Side-chain substitutions in a minibinder against the PksL carrier domain

The binder covers a mixed surface on the carrier domain of polyketide synthase PksL from Bacillus subtilis. Helices and their connecting loops present isoleucine, proline and aromatic side chains among polar and often acidic residues. The binder is a helical miniprotein of 87 residues. Every structure and binding outcome described here comes from computation, not from experiment.

Target sequence: NLFPETVDWLVTLFSDELKIAAEDFETDEPFQEYGIDSIILAQLVQQMNQQLNGDIDPSILFEYPTIESFAHWLISKY

Starting binder sequence: MEEIKKALKKMTYGELDALTYDSMVAIKALRKIGSEEAEAQISALITLIYLILEVVRERHPEDYQEAKHQPRVHVLVKRGKPELLNQ

A model of the two together, with the target as the first chain:
Amino acid sequence: NLFPETVDWLVTLFSDELKIAAEDFETDEPFQEYGIDSIILAQLVQQMNQQLNGDIDPSILFEYPTIESFAHWLISKY
Amino acid sequence: MEEIKKALKKMTYGELDALTYDSMVAIKALRKIGSEEAEAQISALITLIYLILEVVRERHPEDYQEAKHQPRVHVLVKRGKPELLNQ
Repeated sequence: NLFPETVDWLVTLFSDELKIAAEDFETDEPFQEYGIDSIILAQLVQQMNQQLNGDIDPSILFEYPTIESFAHWLISKY
Repeated sequence: MEEIKKALKKMTYGELDALTYDSMVAIKALRKIGSEEAEAQISALITLIYLILEVVRERHPEDYQEAKHQPRVHVLVKRGKPELLNQ
């Protein structure tokens, strides 16, 4: 299923960037709970664009601030 | 672009983070407008954000990666889940 795979991909990406174990993520927690600043958010978007060959706006994580909400948006876009 | 990047190199990490935040807020507002001029401004702001990321990456990539490791304990403590510190 696309949604669980998308969530798993996002958790892996965030885990690598933040050095937080994947099992420590709660997909309904705002990203701000993980100590993320704006530079880190932009880096995550840049990595997503590189892997997807996409053009995701660096500000998108302000609009969809949880893994669940962002995964839903991402699936609808792609 | 080189003049902007030189100016960014003089800024602290905190100043770069604040500029990134302000740029993201501006992009969100400009998308609500949706004009061709707003889209050009959005493109320029995205370019600015990527220049900031380049400056940050170039400073001390080894030290920067170490700094990223430190906030994880703080996040878990803030959430009130100390049991997740069992690693």

In the starting model, binder helix 2 runs from target Asp37 and Ile39 across to Pro58 and Phe62. Helix 3 lies against target Ile39, Gln46 and Pro58, while helix 4 reaches target Lys19, Glu26, Glu33 and Tyr34. Each candidate carries one substitution in the binder and is compared with the baseline, the best design up to that point.

Candidate 1. With Arg79 to Glu, in helix 4, the predicted grip on the target neither tightens nor loosens. The arginine forms a salt bridge with target Glu26, hydrogen-bonds to the backbone of Asp24 and rests against Glu33. Glutamate only grazes target Asp24, while binder Lys78 gains contact with target Glu29. The arginine's interactions appear dispensable or compensated. The starting design remains the baseline.

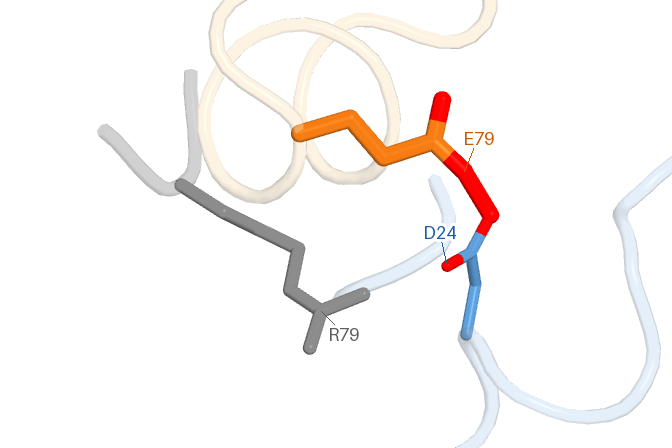
Arg79 to Glu near target Asp24, with the old binder laid onto the new pose, the old side chain in gray, the new one in orange and the target residue in blue. Throughout, dashed lines are the polar contacts of just the one model drawn; the text counts only contacts that most of the models share.

Candidate 2. The result for Met24 to Phe, in helix 2, is that predicted binding improves. Methionine sits among target Ser38, Ala42, Pro58, Ser59 and Phe62, and phenylalanine keeps these neighbors except that Leu41 replaces Ala42. A rigid, nonpolar ring plausibly fills the site better than a flexible chain. Elsewhere, binder Arg31 gains a salt bridge with target Glu63, and binder Arg72 and Arg79 gain hydrogen bonds to target Glu33 and Tyr34, respectively, although binder Tyr50 leaves target Gln46. This candidate becomes the baseline.

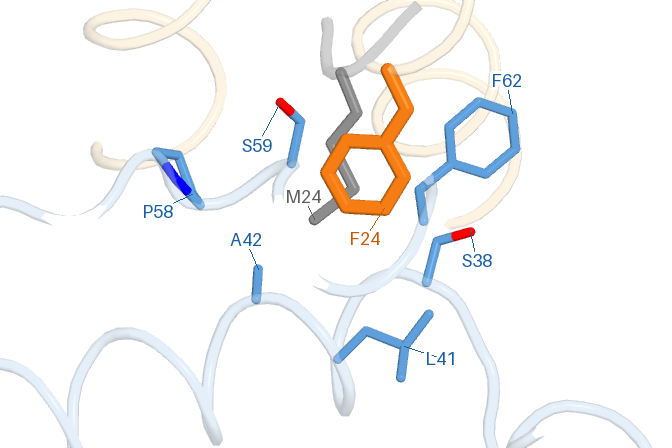
Met24 to Phe among target Ser38, Leu41, Ala42, Pro58, Ser59 and Phe62.

Candidate 3. His69 to Val, in helix 4, has a neutral influence on modelled binding. Histidine touches target Leu18, Ile20 and Ile40, whereas valine gives up Leu18 and adds Tyr34 and Ile36. Valine suits these largely nonpolar neighbors, but binder Arg79 loses its hold on target Tyr34, so gains and losses may cancel. His69 stays.

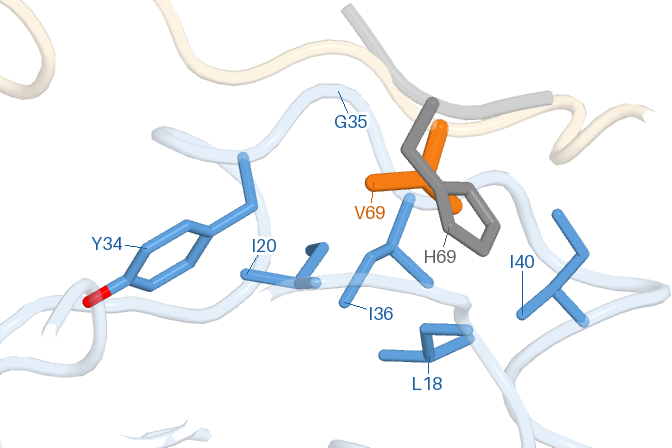
His69 to Val beside target Leu18, Ile20, Tyr34, Ile36 and Ile40.

Candidate 4. The Leu16 to Met variant, altered in helix 2, is predicted to grip the target about as firmly as the baseline. Either side chain only brushes target Ile39, so this exchange of similar nonpolar residues probably has little to act on. Some packing lapses elsewhere, including that of binder His69 on target Leu18, without evident cost. Leu16 is retained.

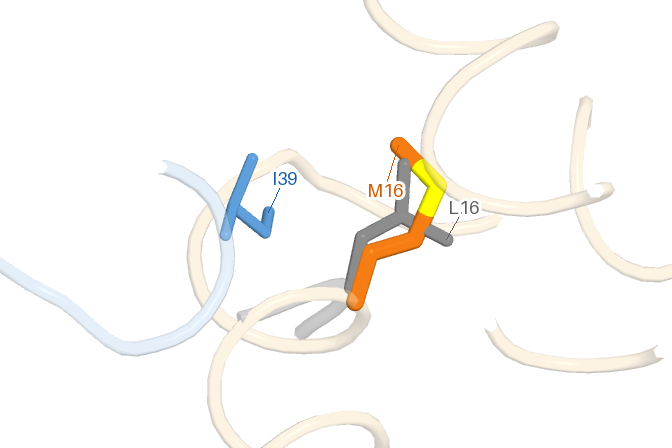
Leu16 to Met near target Ile39.

Candidate 5. For Phe24 to Gln, the finding is that computed binding deteriorates. Glutamine hydrogen-bonds to the backbone of target Pro58 and still meets Ser59 and Phe62, but it lacks the ring's contacts with Ser38 and Leu41. Binder helix 4 also loses contacts with target Glu33 and Tyr34. The new hydrogen bond apparently does not repay the loss of nonpolar packing, and the baseline keeps Phe24.

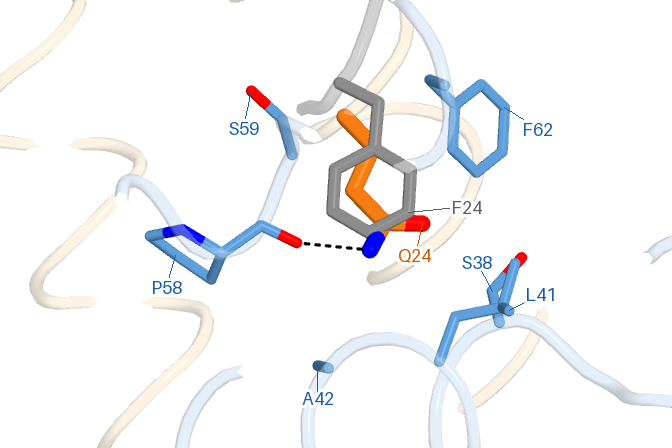
Phe24 to Gln among target Ser38, Leu41, Pro58, Ser59 and Phe62.

Candidate 6. Gln70 to Arg, in helix 4, neither favors nor disfavors predicted binding. Both residues merely skim target Tyr34 and Gly35, and the added positive charge finds no acidic partner. Binder Tyr64 parts from target Gln43, and binder Arg79 from target Tyr34, with no clear penalty. The substitution is not carried forward.

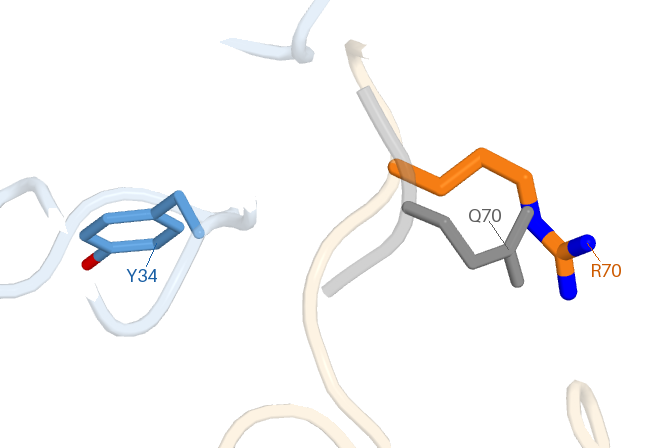
Gln70 to Arg near target Tyr34.

Candidate 7. With Phe24 to Arg, the modelled grip loosens sharply. Arginine hydrogen-bonds to target Ser38 and the backbone of Pro58, but of the ring's packing partners it keeps only Phe62. The likely cost is twofold: nonpolar contact is lost, and a charge enters the site without a salt bridge to offset its removal from water. Phe24 stays.

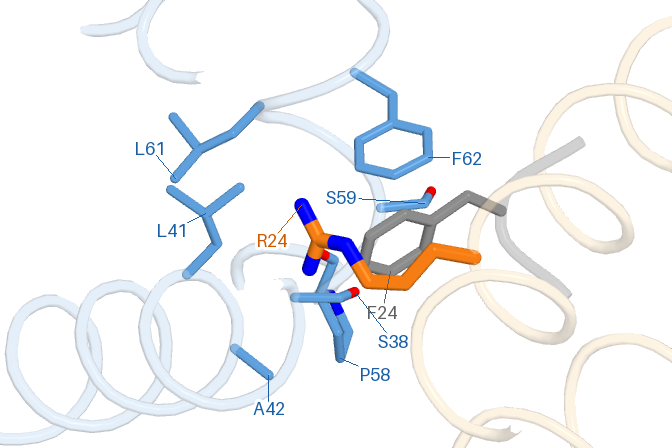
Phe24 to Arg among target Ser38, Leu41, Pro58, Ser59, Leu61 and Phe62.

Candidate 8. The outcome for Val25 to Met, in helix 2, is weaker predicted binding. Both side chains lie against target Phe62, but neighboring binder Phe24 trades target Leu41 for Ala42. Binder Arg31 also loses its salt bridge with target Glu63, and binder Ile49 leaves target Pro58. The longer side chain seems to disturb the surrounding fit while finding no new partner, and Val25 is kept.

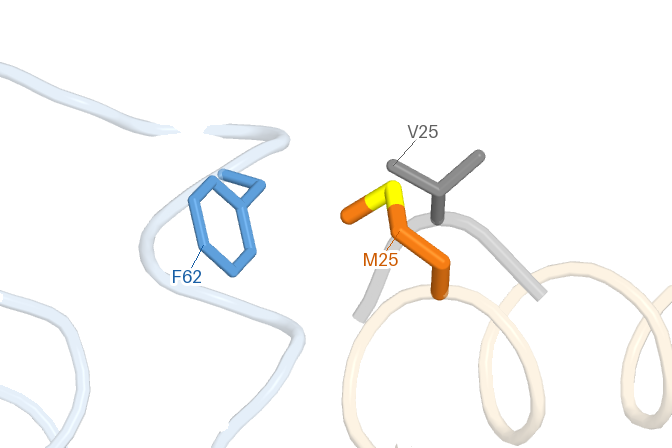
Val25 to Met beside target Phe62.

Candidate 9. Arg79 to Met has little influence on computed binding. In this baseline, the arginine forms a salt bridge with target Glu26, hydrogen-bonds to Tyr34 and the Asp24 backbone, and touches Phe25. Methionine retains only packing against target Asp24. As in candidate 1, a well-connected residue appears to contribute little overall, perhaps because water competes for its polar partners. The baseline is unchanged.

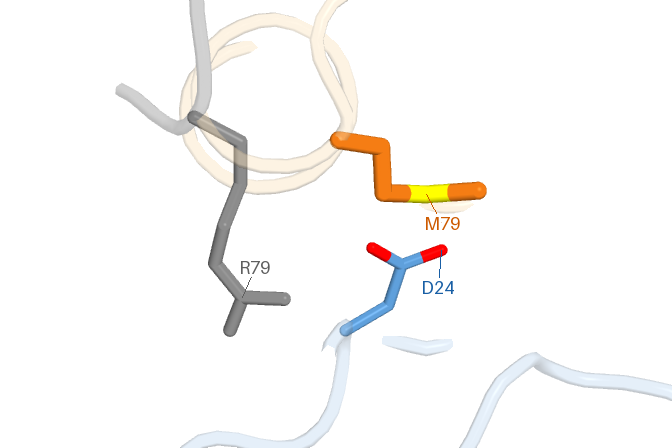
Arg79 to Met near target Asp24, with the old binder laid onto the new pose.

Candidate 10. With Pro71 to Val, in helix 4, the predicted grip tightens greatly. Proline scarcely reaches target Glu33 and Tyr34, whereas valine settles against Tyr34 and Ile36. Binder Lys68 now engages target Glu17, and binder Tyr64 meets target Ile39. In exchange, binder Thr20 and Ile52 leave Ile39, and binder Tyr13 no longer packs against target Asp37. Valine supplies both nonpolar contact and the backbone amide hydrogen that proline lacks, so it may help helix 4 seat differently. This candidate becomes the baseline, carrying Phe24 and Val71.

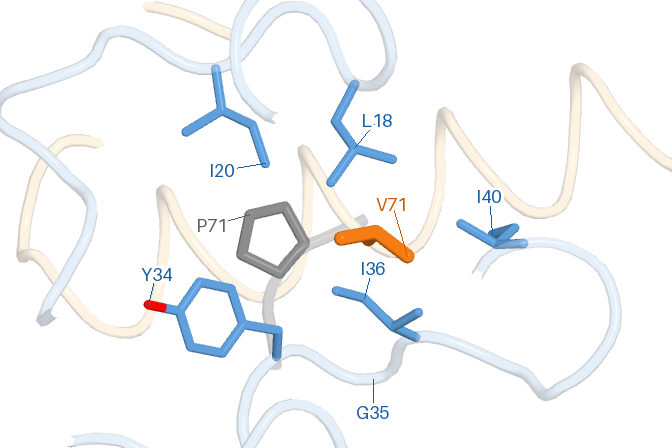
Pro71 to Val near target Leu18, Ile20, Tyr34, Ile36 and Ile40, with the old binder laid onto the new pose.

Candidate 11. The result for Lys78 to His, in helix 4, is that expected binding deteriorates severely. Lysine forms salt bridges with target Glu29 and Glu33, for which the shorter, mostly neutral histidine is a poor replacement. That explanation is tentative, because the variant cannot be placed reliably on the target and its contacts are unknown. Lys78 stays.

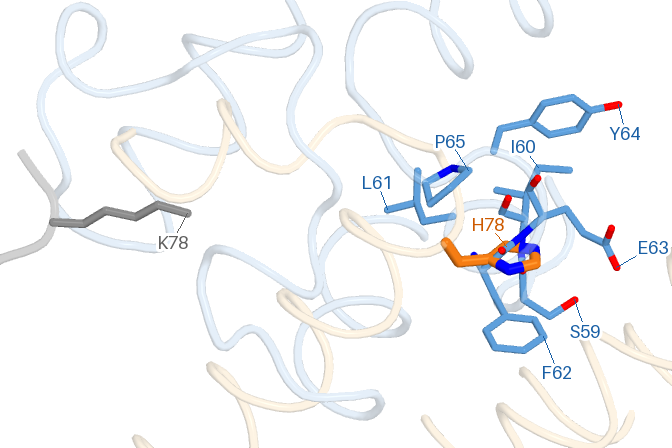
Lys78 to His, with the variant laid onto the earlier design's pose and target residues Ser59 through Pro65 drawn.

Candidate 12. Phe24 to Trp strongly disfavors modelled binding. Phenylalanine in this baseline touches target Ser38, Leu41, Ser59 and Phe62, while tryptophan meets only Phe62. Binder Val25 loses target Phe62 and binder Arg31 loses its salt bridge with target Glu63, although binder Tyr50 regains target Gln46. The larger ring system is probably too bulky for the site, which suggests that aromatic character alone is insufficient. Phe24 is retained.

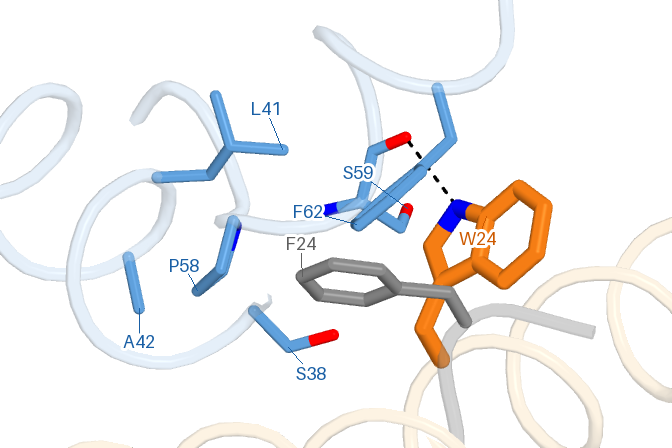
Phe24 to Trp among target Ser38, Leu41, Ala42, Pro58, Ser59 and Phe62.

Candidate 13. The computed grip of the Ser43 to Ala variant is neither tighter nor looser. This helix 3 position makes no lasting contact with the target before or after the change, so removing the hydroxyl presumably leaves the interface undisturbed. The baseline stands.

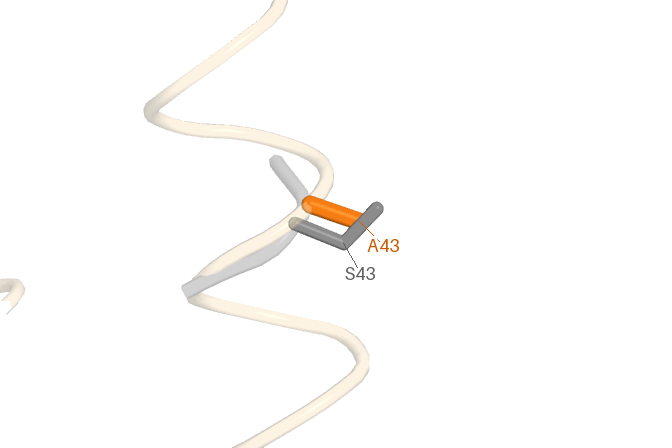
Ser43 to Ala, with no target residue close enough to be drawn.

Candidate 14. For Lys32 to Ala, in helix 2, predicted binding holds steady. Neither residue engages the target consistently, and a new contact between binder Phe24 and target Pro58 brings no clear benefit. Unlike binder Lys78, this lysine has no acidic partner on the target, which may explain why its charge is expendable. The substitution is not adopted.

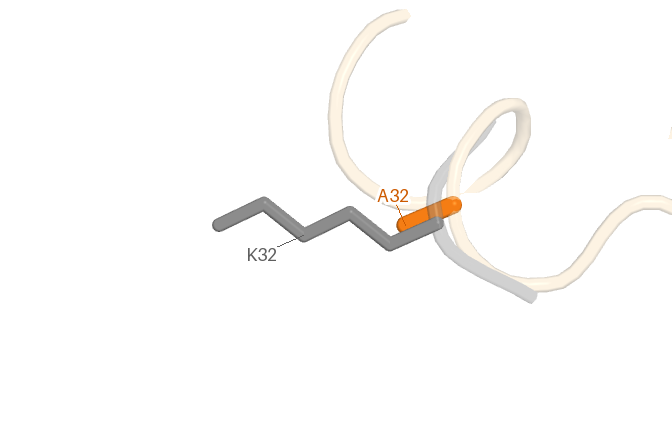
Lys32 to Ala, with no target residue near enough to appear.

Candidate 15. Arg79 to Glu, now made alongside Phe24 and Val71, has a neutral influence on predicted binding. The arginine's salt bridge with target Glu29 and hydrogen bond to the Asp24 backbone disappear. Glutamate still touches target Asp24, but sits close to the like charges of Asp24 and Glu26. Binder Lys78 also loses its salt bridge with target Glu33, so that pairing seems not to be essential. The contacts do not explain why the apparent repulsion costs so little. Arg79 remains.

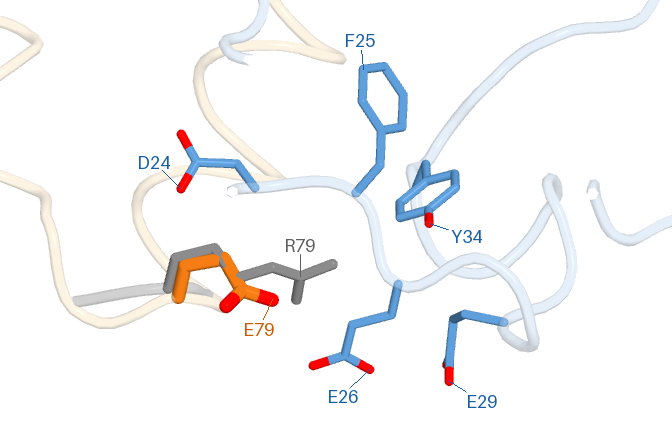
Arg79 to Glu near target Asp24, Phe25, Glu26, Glu29 and Tyr34.

Candidate 16. With Phe24 to Met, which restores the starting residue, the modelled grip loosens. Methionine keeps target Ser59 and Phe62 but touches Ala42 and Pro58 in place of Ser38 and Leu41. Binder Ile46 and Tyr50 leave target Pro58, with Tyr50 picking up Gln46, and binder Arg31 loses its salt bridge with target Glu63. Phenylalanine thus has the predicted advantage over methionine with either proline or valine at binder position 71, and it is kept.

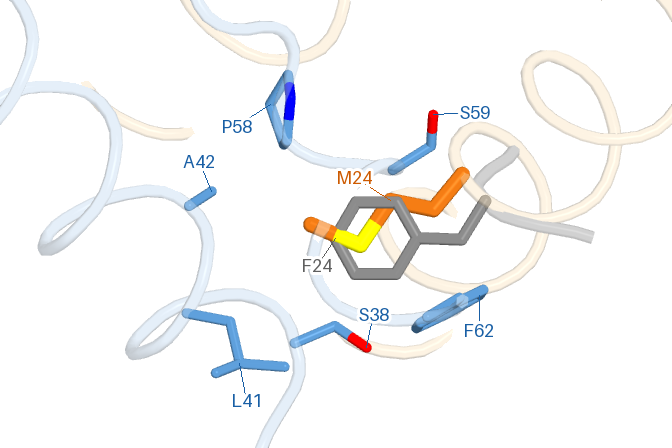
Phe24 to Met among target Ser38, Leu41, Ala42, Pro58, Ser59 and Phe62.

Candidate 17. The finding for Arg57 to Glu, in helix 3, is that computed binding holds steady. Arginine hydrogen-bonds to target Gln46, whereas glutamate has no persistent partner on the target. That bond appears to add little, since even a charge reversal is tolerated. The baseline keeps Arg57.

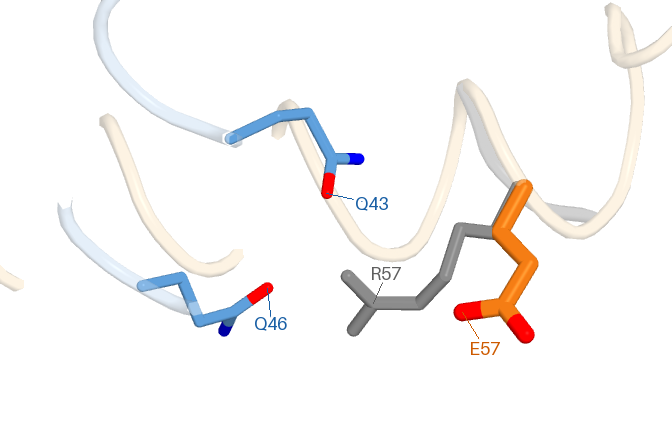
Arg57 to Glu near target Gln43 and Gln46.

Candidate 18. Thr20 to Ser, in helix 2, disfavors predicted binding. Threonine rests against target Ser38, whereas serine hydrogen-bonds to it, as binder Asp17 and Tyr21 also do through new bonds. However, binder Asp17 loses its bond to the backbone of target Ile39, and binder Val25 and Ile49 leave target Phe62 and Pro58, respectively. Threonine's methyl group may support a close fit that the added hydrogen bonds cannot replace. Thr20 stays.

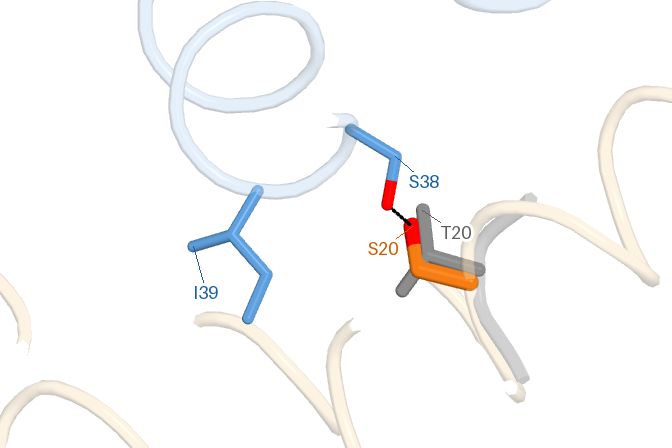
Thr20 to Ser beside target Ser38 and Ile39.

The best design overall is candidate 10, which combines Met24 to Phe with Pro71 to Val. Its predicted binding is far better than that of the starting design, and its interface is modelled with confidence.

Final binder sequence: MEEIKKALKKMTYGELDALTYDSFVAIKALRKIGSEEAEAQISALITLIYLILEVVRERHPEDYQEAKHQVRVHVLVKRGKPELLNQ

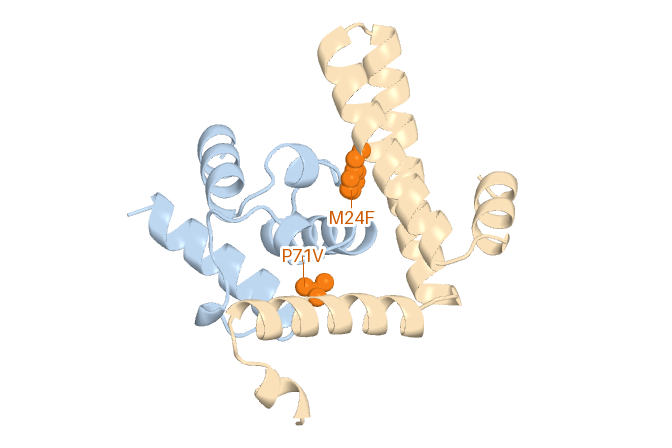
The whole final complex, with the target in pale blue, the binder in pale orange and the substituted side chains Phe24 and Val71 as orange spheres.

The predictions favor a binder that fits nonpolar side chains closely into two regions of this target. At binder position 24, facing target Ser38, Leu41, Ser59 and Phe62, phenylalanine is the best residue tried: methionine and glutamine fare worse, and arginine and tryptophan far worse. At binder position 71, valine against target Tyr34 and Ile36 is strongly preferred to proline. The models also favor keeping the compact, branched binder residues Thr20 and Val25 against target Ser38 and Phe62, and the long, positively charged Lys78 near target Glu29 and Glu33. The salt bridge from binder Arg31 to target Glu63 disappears in several weaker candidates, although its own contribution is not isolated.

The changes to avoid, on these predictions, are polarity or excess bulk at binder position 24, a longer side chain at 25, loss of the methyl group at 20, proline at 71 and histidine at 78. The substitutions tried at binder positions 16, 32, 43, 57, 69, 70 and 79 make little difference. Where hydrogen bonds are gained at the expense of close packing, as at binder positions 20 and 24, the predictions favor keeping the packing.